Substitutions in a nanobody against a TrmB-type regulator

The target is the N-terminal domain of a TrmB-family transcription regulator from Thermoplasmata, and the binder is a nanobody of 115 residues. Both the structures and the verdicts on binding described here came from computation; nothing was measured.

Target sequence: MFTWIFGENPFVKVLDFMTDHLDYDYSVSDIAEYSEVSRPSVYRVLPALLEKGIIAKTREVGNSTMYKLDTGNSVVRQMLKFDFELSRLIAESEKVPQATVQKTSAKKNARPQTRHSGVATFS
Starting nanobody sequence: QVQLQESGGGLVQAGGSLRLSCAASGSTISANYMTWYRQAPGKQREWVATMFLGLPDEYASSVEGRFTLSRDNAKNTVYLQMNSLKPEDTAVYYCNLQRHGRHYWGQGTQVTVSS

Folding the sequences together gives this model.
Amino acid sequence: MFTWIFGENPFVKVLDFMTDHLDYDYSVSDIAEYSEVSRPSVYRVLPALLEKGIIAKTREVGNSTMYKLDTGNSVVRQMLKFDFELSRLIAESEKVPQATVQKTSAKKNARPQTRHSGVATFS
Amino acid sequence: QVQLQESGGGLVQAGGSLRLSCAASGSTISANYMTWYRQAPGKQREWVATMFLGLPDEYASSVEGRFTLSRDNAKNTVYLQMNSLKPEDTAVYYCNLQRHGRHYWGQGTQVTVSS
Repeated sequence: MFTWIFGENPFVKVLDFMTDHLDYDYSVSDIAEYSEVSRPSVYRVLPALLEKGIIAKTREVGNSTMYKLDTGNSVVRQMLKFDFELSRLIAESEKVPQATVQKTSAKKNARPQTRHSGVATFS
Repeated sequence: QVQLQESGGGLVQAGGSLRLSCAASGSTISANYMTWYRQAPGKQREWVATMFLGLPDEYASSVEGRFTLSRDNAKNTVYLQMNSLKPEDTAVYYCNLQRHGRHYWGQGTQVTVSS
């Protein structure tokens, strides 16, 4: 929902992807692919997110560092609540009321969910 | 692609119970939250309850204490247990998932509460 209200810049796109995908950690390449941001832009965005504790490094896999949203951070938890309130605003306004009448999405959202199963982080 | 399918609706007398199910297909239920809405004829769609990943579940004041969310990860399914049902709970119930600003809706399941 963050790109909906704040715009389509690389920082917001990366943040929006990470807030939508809590159940797994991601490489820079994964983040770039799924947020639709260039790898150089991801490298420019990540340091600010790390410094603020919005994301954290989780592990090293080969030559790749993995990153995940830090749901232990109270600011992150408020961001998730805000994202829900934006979603509710749209849903109650009936802007997309008939899922059976309008198209179903054929696009995948994030590839990595299938690697580690969807059970990983749902509390 | 993600598809949601509600089930478990029906006709029940006031004070009765129903359990609604929302099964996701095409992917796992790994979203940050999943939400139940309801819509009675001629009324606006209203929020009922939300299951959060990593936060307490939240309920509309009209259903709090009567409705309970739960989840079965193995079945990729979220449940809404509805107890002490009232005629005002009569509506089509929809489950909803949001990713990247896109909403996914089920077809809805009718709940009718009679006296």

Residues are numbered sequentially along each chain, so the nanobody numbers do not follow an antibody numbering scheme.

The modelled site on the target combined helical residues, among them Asp20, Arg77, Lys81, Asp83, Phe84, Ser87 and Ala91, with loop residues such as Met1, His21, Leu22 and Asp23. It offered greasy patches set among many acidic groups. In the starting design, the binder's Trp47, Thr50 and Phe52 packed against target Phe84. Binder Tyr33 packed there too, and its side chain hydrogen-bonded to both the side chain and the backbone of target Asp83. Binder Glu58 formed a salt bridge with target Lys81. The third binding loop (CDR3) lay near target Met1, His21 and Ser87.

Each mutant below was compared with the parent sequence, meaning the best design found up to that point. The first parent was the starting design.

Mutant 1. The substitution was asparagine in place of His103, in CDR3. The histidine had packed against target Ser87. Predicted affinity was essentially unchanged, and the parent sequence stayed as it was. In a slightly shifted pose, Asn103 hydrogen-bonded to Ser87 and packed on target Ala91. One polar side chain had replaced another, which may be why little was gained or lost.

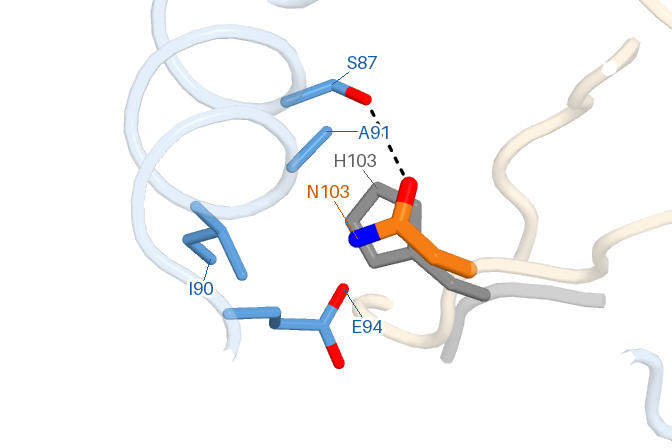
Asparagine in place of His103, with target residues Ser87, Ile90, Ala91 and Glu94; the old side chain is gray, the new one orange and the target's residues blue. The close-ups each come from a single predicted structure, whose polar contacts are dashed; some don't hold up in repeat predictions, and the text doesn't count them.

Mutant 2. Two substitutions were made together: glutamate in place of Met51, in CDR2, and aspartate in place of Arg102, in CDR3. Neither original residue had a steady contact with the target. The mutant is expected to be a weaker binder, so the parent sequence was kept. The model of this complex was too uncertain for its contacts to be read, and the earlier contacts do not explain the drop. Both substitutions did add negative charge, which may have been unwelcome beside a target surface rich in acidic groups.

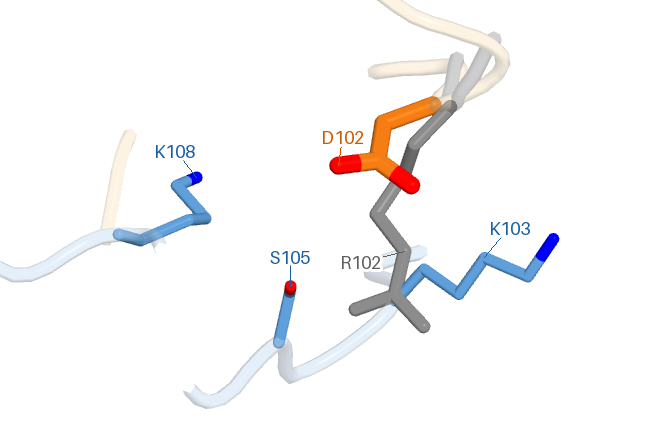
Aspartate in place of Arg102, with target residues Lys103, Ser105 and Lys108.

Mutant 3. This mutant carried tyrosine in place of Leu53, in CDR2, and histidine in place of Arg99, in CDR3. Leu53 had packed on target Leu22, while Arg99 had made no steady contact. The pair was predicted to bind about as well as the parent sequence, which was retained. Tyr53 still packed on Leu22 and added packing and a hydrogen bond at target Asp23. His99 packed on target Asp20, and binder residues Ala24 and Leu97 now reached target Phe122. Why these additions brought no predicted gain is not evident from the contacts.

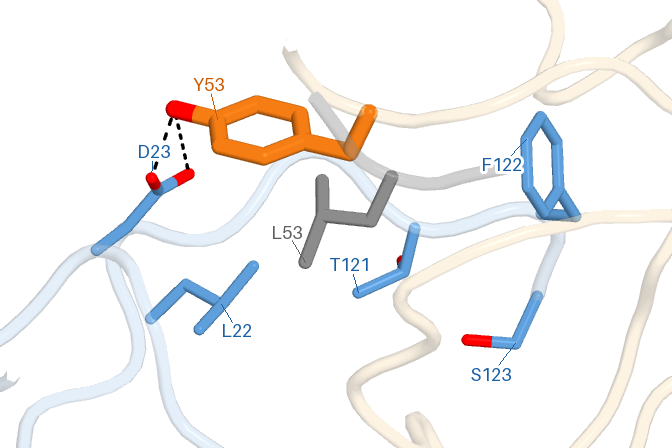
Tyrosine in place of Leu53, with target residues Leu22, Asp23, Thr121, Phe122 and Ser123.

Mutant 4. Asparagine in place of Ser30, in CDR1, was combined with glycine in place of His100, in CDR3. Ser30 had only grazed target Asp20 and Asp23, whereas the side chain of His100 had hydrogen-bonded to target His21. Predicted affinity increased by a large margin, and this mutant became the parent sequence. The pose moved. The backbone of Gly100 now hydrogen-bonded to Asp20, binder Ala31 formed a backbone-to-backbone hydrogen bond with target Leu22, and the side chain of binder Asn32 turned from the backbone of target Thr19 to Asp20. Asn30 itself made only slight contact. Glycine's small size may have let the loop settle closer, though the two substitutions were not tested apart.

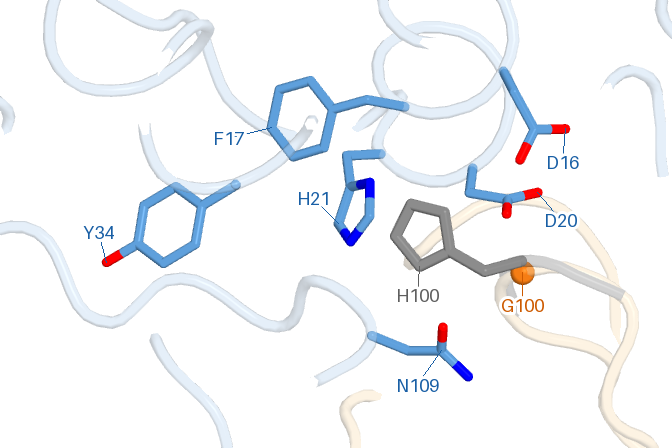
Glycine in place of His100, with target residues Asp16, Phe17, Asp20, His21, Tyr34 and Asn109.

Mutant 5. Here proline took the place of Ala31, in CDR1, and glutamate the place of His103. In the new parent, Ala31 shared its backbone hydrogen bond with target Leu22. The side chain of His103 hydrogen-bonded to the backbone of target Ser87 and packed on Ser87, Ile90 and Ala91. The mutant is expected to be a far weaker binder and was not carried forward. Pro31 packed on target Thr121 instead, Glu103 had no steady contact, and binder Tyr33 lost part of its hold on Asp83 and Ser87. Proline lacks the backbone N–H of other residues, which probably explains the lost bond to Leu22, but the share of each substitution in the drop is unknown.

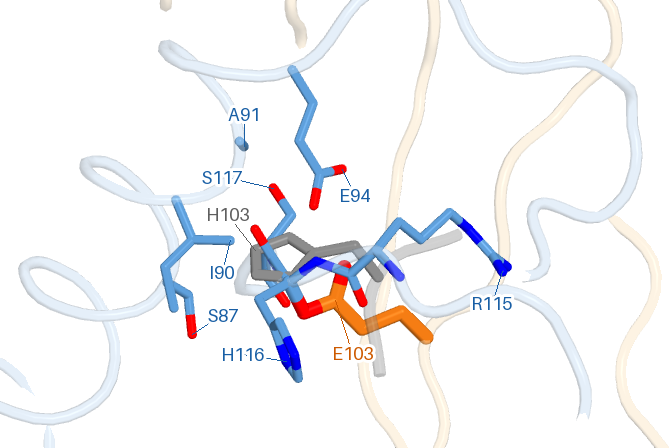
Glutamate in place of His103, with target residues Ser87, Ile90, Ala91, Glu94, Arg115, His116 and Ser117.

Mutant 6. Alanine in place of Gly54, in CDR2, was paired with glutamine in place of His103. Gly54 had made no steady contact, and His103 held target Ser87, Ile90 and Ala91 as just described. This mutant is expected to be a stronger binder, and it became the parent sequence. Ala54 packed on target Thr71, and its backbone hydrogen-bonded to target Arg77. The side chain of Gln103 hydrogen-bonded to both the backbone and the side chain of Ser87. Some contacts were given up, including that of binder Asn32 with Asp20. Glutamine is neutral and can form several hydrogen bonds, which probably suited Ser87, but the gain belongs to the pair.

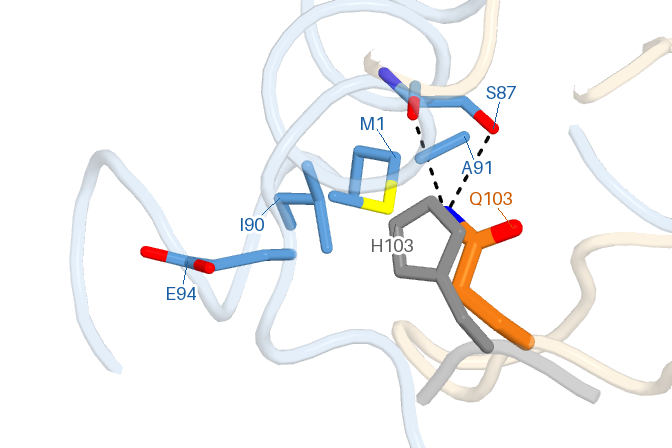
Glutamine in place of His103, with target residues Met1, Ser87, Ile90, Ala91 and Glu94.

Mutant 7. The single substitution was leucine in place of Phe52, in CDR2, a residue that had packed on target Phe84. Predicted affinity decreased sharply, so the parent sequence stood. Leu52 still touched Phe84, but neighboring contacts thinned: binder Asn32 no longer packed on target Leu22, nor Leu53 on Asp23, nor Leu55 on Leu80. Leucine has no aromatic ring to set against that of Phe84, and this is a likely reason for the loss.

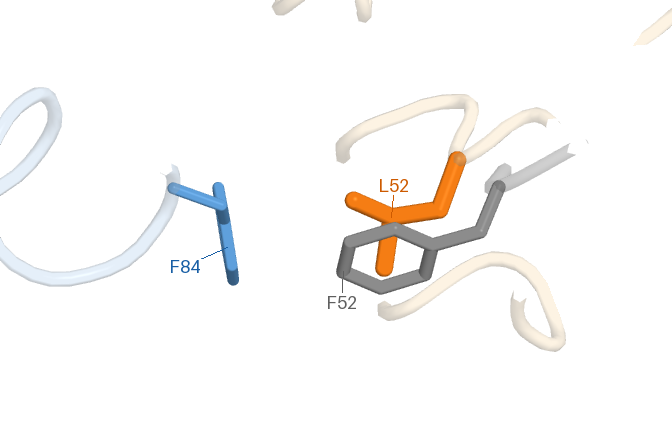
Leucine in place of Phe52, with target residue Phe84.

Mutant 8. Phenylalanine was placed at position 53 in place of Leu53, which had packed on target Leu22 and Asp23. The outcome was level with the parent sequence, and nothing was carried forward. Phe53 packed on the same two target residues, while binder Asn32 gained a hydrogen bond to target Asp83. Both side chains are nonpolar, so one could probably stand in for the other here.

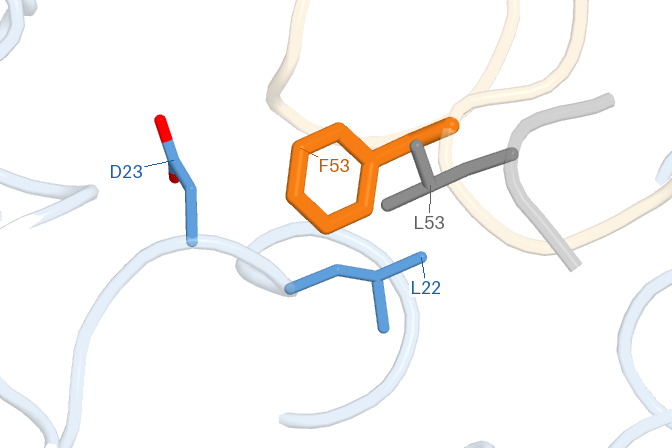
Phenylalanine in place of Leu53, with target residues Leu22 and Asp23.

Mutant 9. Leucine was introduced in place of Thr35, a CDR1 residue that had only brushed target Phe84. The result was a far weaker predicted binder, and the parent sequence was kept. No reliable arrangement of the complex emerged, so there are no new contacts to describe. Leucine is larger than threonine and lacks its hydroxyl group, and either difference may have disturbed this position.

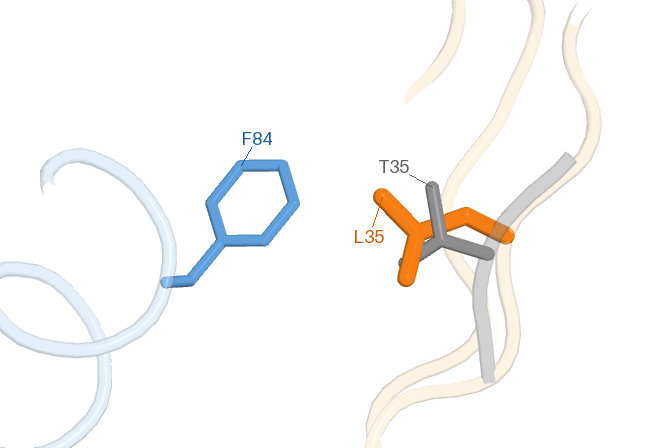
Leucine in place of Thr35, with target residue Phe84.

Mutant 10. Tryptophan in place of Tyr33, in CDR1, came together with proline in place of Arg99. Tyr33 had hydrogen-bonded through its side chain to the side chain and backbone of target Asp83, and had packed on Asp83, Phe84 and Ser87. Arg99 now packed on target Asp20 and His21. Predicted affinity fell by a large margin, leaving the parent sequence in place. Again the model was too unsure to show what replaced those contacts. Tryptophan keeps an aromatic surface but lacks tyrosine's hydroxyl, which may have mattered at Asp83; proline may equally have been at fault.

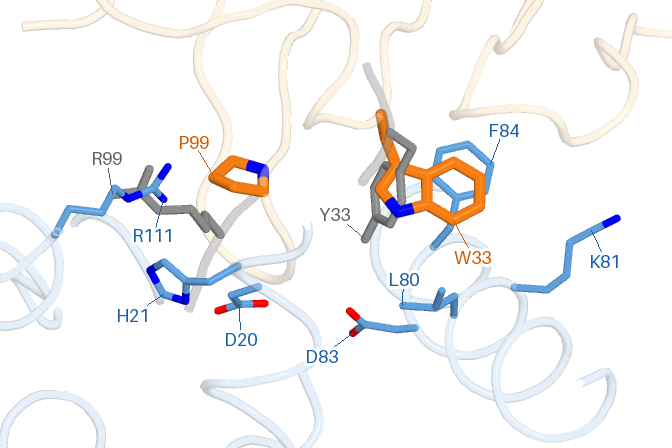
Tryptophan in place of Tyr33 and proline in place of Arg99, with target residues Asp20, His21, Leu80, Lys81, Asp83, Phe84 and Arg111.

Mutant 11. Two neighbors in CDR3 changed: tryptophan in place of Arg99 and arginine in place of Gly100. Arg99 had packed on target Asp20 and His21, and the backbone of Gly100 had hydrogen-bonded to Asp20. The mutant is expected to be a weaker binder than the parent sequence, which remained in use. Trp99 kept His21 but lost Asp20, whereas Arg100 preserved the backbone hydrogen bond. The lost contact at Asp20 may have contributed, as may the bulk added at position 100.

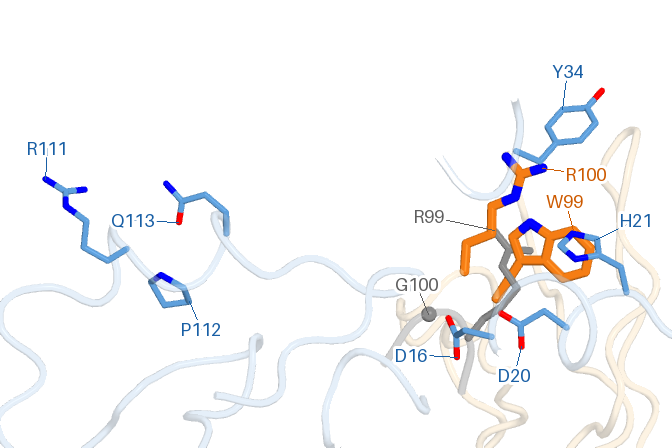
Tryptophan in place of Arg99 and arginine in place of Gly100, with target residues Asp16, Asp20, His21, Tyr34, Arg111, Pro112 and Gln113.

Mutant 12. Phenylalanine in place of Arg99 was joined by isoleucine in place of Gly101, also in CDR3. Arg99 had the contacts given above, and Gly101 had only skimmed target Met1 and Asp16. Predicted binding was on a par with the parent sequence, which was left unaltered. Phe99 packed on Asp20 but not His21, and Ile101 packed on target Trp4. In the shifted pose, binder Gln98 hydrogen-bonded to target Ser87, and Gly100 formed a backbone-to-backbone hydrogen bond with Met1. Greasy contact between Ile101 and Trp4 may have offset what was lost at His21.

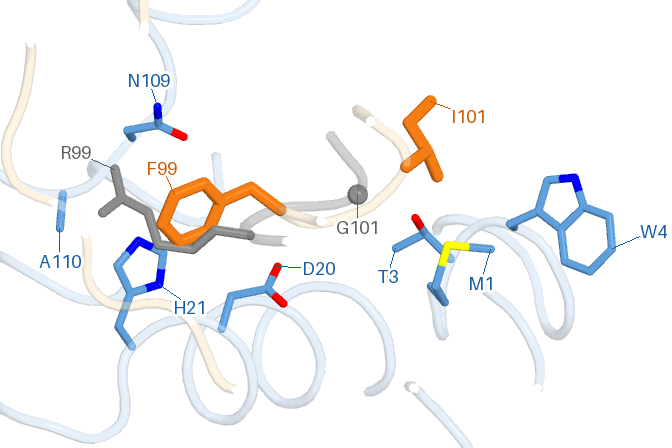
Phenylalanine in place of Arg99 and isoleucine in place of Gly101, with target residues Met1, Thr3, Trp4, Asp20, His21, Asn109 and Ala110.

Mutant 13. Leucine in place of Tyr33 was combined with alanine in place of Thr35. Tyr33 had its hydrogen bonds and packing at target Asp83, Phe84 and Ser87; Thr35 had touched Phe84 lightly. The pair is expected to bind far more weakly, and the parent sequence was retained. Leu33 packed only on Phe84, and Ala35 had no steady contact. Gains by binder Asn32 at Asp83 and Gln98 at Ser87 did not make up the difference. Leucine cannot form tyrosine's side-chain hydrogen bonds, a probable part of the loss, although the alanine may also have contributed.

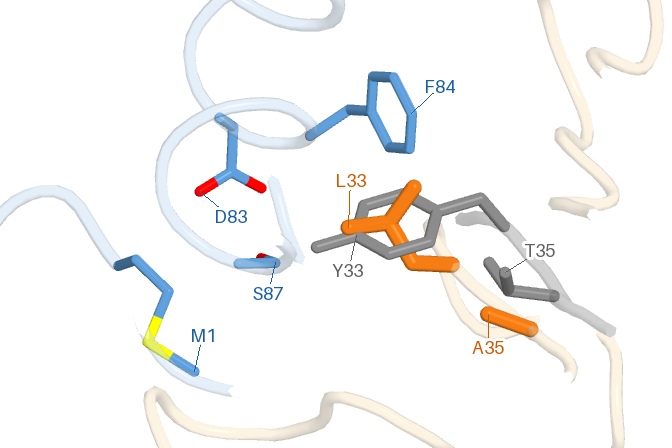
Leucine in place of Tyr33 and alanine in place of Thr35, with target residues Met1, Asp83, Phe84 and Ser87.

Mutant 14. A lone substitution put serine in place of Gly101, which had made only faint contact with target Met1 and Asp16. Predicted affinity increased, and the mutant became the parent sequence. Ser101 itself still made only faint contact, now with Met1 and Trp4. Around it the pose shifted: the side chain of binder Gln98 hydrogen-bonded to target Ser87, and Gly100 paired backbone to backbone with Met1. Those same two bonds had appeared in mutant 12 without a predicted gain, so the contacts alone do not explain this result.

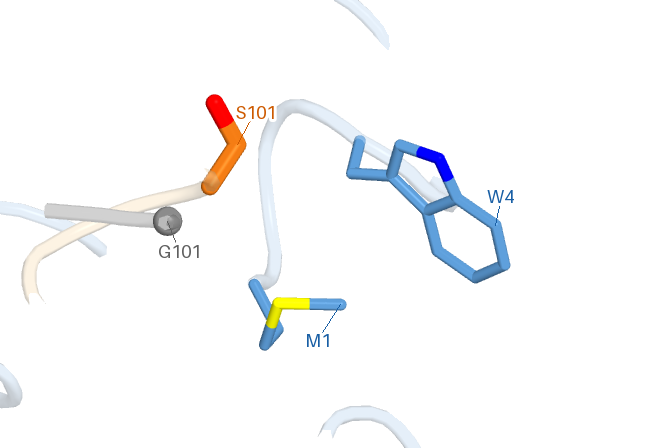
Serine in place of Gly101, with target residues Met1 and Trp4.

Mutant 15. Glutamine was substituted for Tyr104, at the end of CDR3, where the tyrosine had made no steady contact with the target. The mutant is expected to be a weaker binder, and the parent sequence was not replaced. The pose shifted, and Gln104 came only marginally within reach of target Gln102. Direct contacts give no explanation; losing a large aromatic side chain may have unsettled the loop itself.

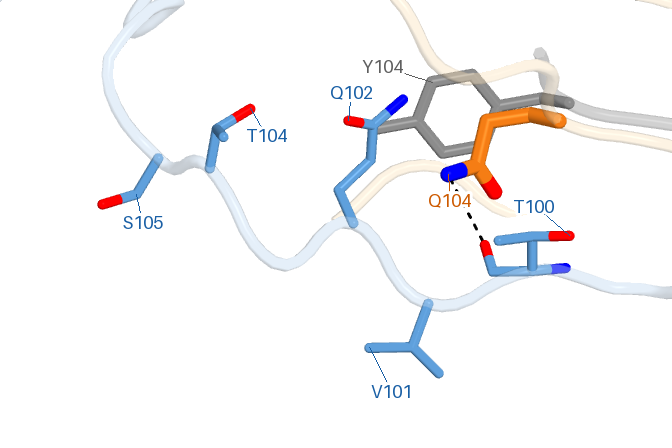
Glutamine in place of Tyr104, with target residues Thr100, Val101, Gln102, Thr104 and Ser105.

Mutant 16. Serine in place of Thr28, in CDR1, accompanied a return to histidine in place of Gln103. Thr28 had lightly touched target Ala120 and Phe122, and the side chain of Gln103 had hydrogen-bonded to the backbone and side chain of Ser87. Predicted affinity decreased, and the parent sequence was kept. Ser28 had no steady contact, and His103 packed on Ser87 without either hydrogen bond, while binder Asn32 gained one to Asp83. The lost polar contacts at Ser87 are a plausible cause, though Thr28 changed as well.

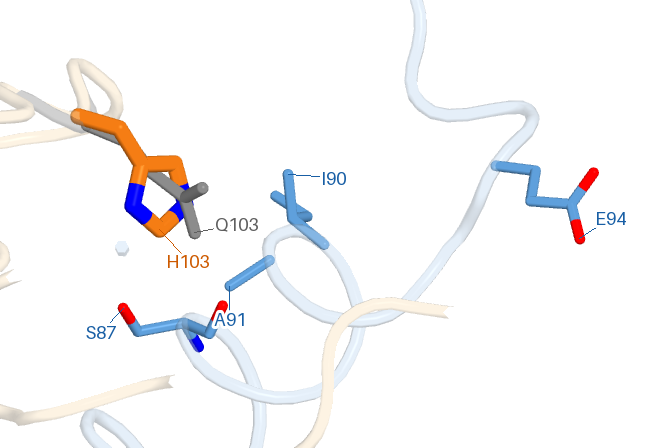
Histidine in place of Gln103, with target residues Ser87, Ile90, Ala91 and Glu94.

The best design overall was therefore mutant 14. It differs from the starting nanobody by asparagine at 30, alanine at 54, glycine at 100, serine at 101 and glutamine at 103, and it is predicted to bind far more strongly.

Final nanobody sequence: QVQLQESGGGLVQAGGSLRLSCAASGSTINANYMTWYRQAPGKQREWVATMFLALPDEYASSVEGRFTLSRDNAKNTVYLQMNSLKPEDTAVYYCNLQRGSRQYWGQGTQVTVSS

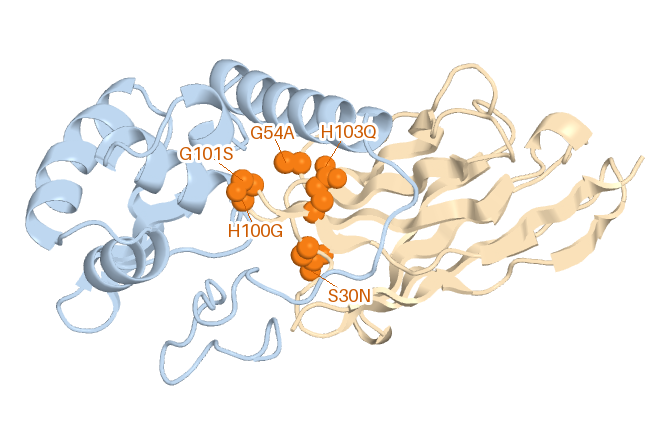
The whole final complex, with the target in pale blue, the binder in pale orange and the side chains that differ from the start as orange spheres.

What this target wants from a binder, as far as the predictions go, is an aromatic core around its Phe84 with polar contacts at the edges. The clearest evidence is at position 52, where replacing phenylalanine with leucine was alone enough for a large predicted loss. Position 33 favors tyrosine, which offers both an aromatic ring and a hydroxyl near target Asp83; tryptophan and leucine both did badly, though each had a partner. Threonine is favored at 35, where leucine alone was costly. Position 53 is more forgiving: leucine and phenylalanine were equivalent, and tyrosine was tolerated alongside a second change.

In CDR3, the predictions favor a neutral side chain at 103 that can hydrogen-bond to target Ser87. Glutamine looks best, asparagine merely matched histidine in the starting design, and glutamate is best avoided, though glutamine and glutamate were tested only in pairs. Glycine at 100 and alanine at 54 arrived in favorable pairs, so their separate worth is unproven. Serine at 101 was favored on its own. At 99, arginine forms a salt bridge with target Asp20 in the final model, yet phenylalanine held level in a pair, so charge may not be essential; tryptophan and proline appeared only in weaker pairs. Tyr104 is worth keeping despite its lack of direct contact. Proline at 31 and added acidic residues at 51 and 102 are doubtful choices, again judged only from pairs.

Other contacts in the final model, including Trp47 on Phe84 and the salt bridge from Glu58 to Lys81, were never varied. They are sensible to preserve, but their importance remains untested.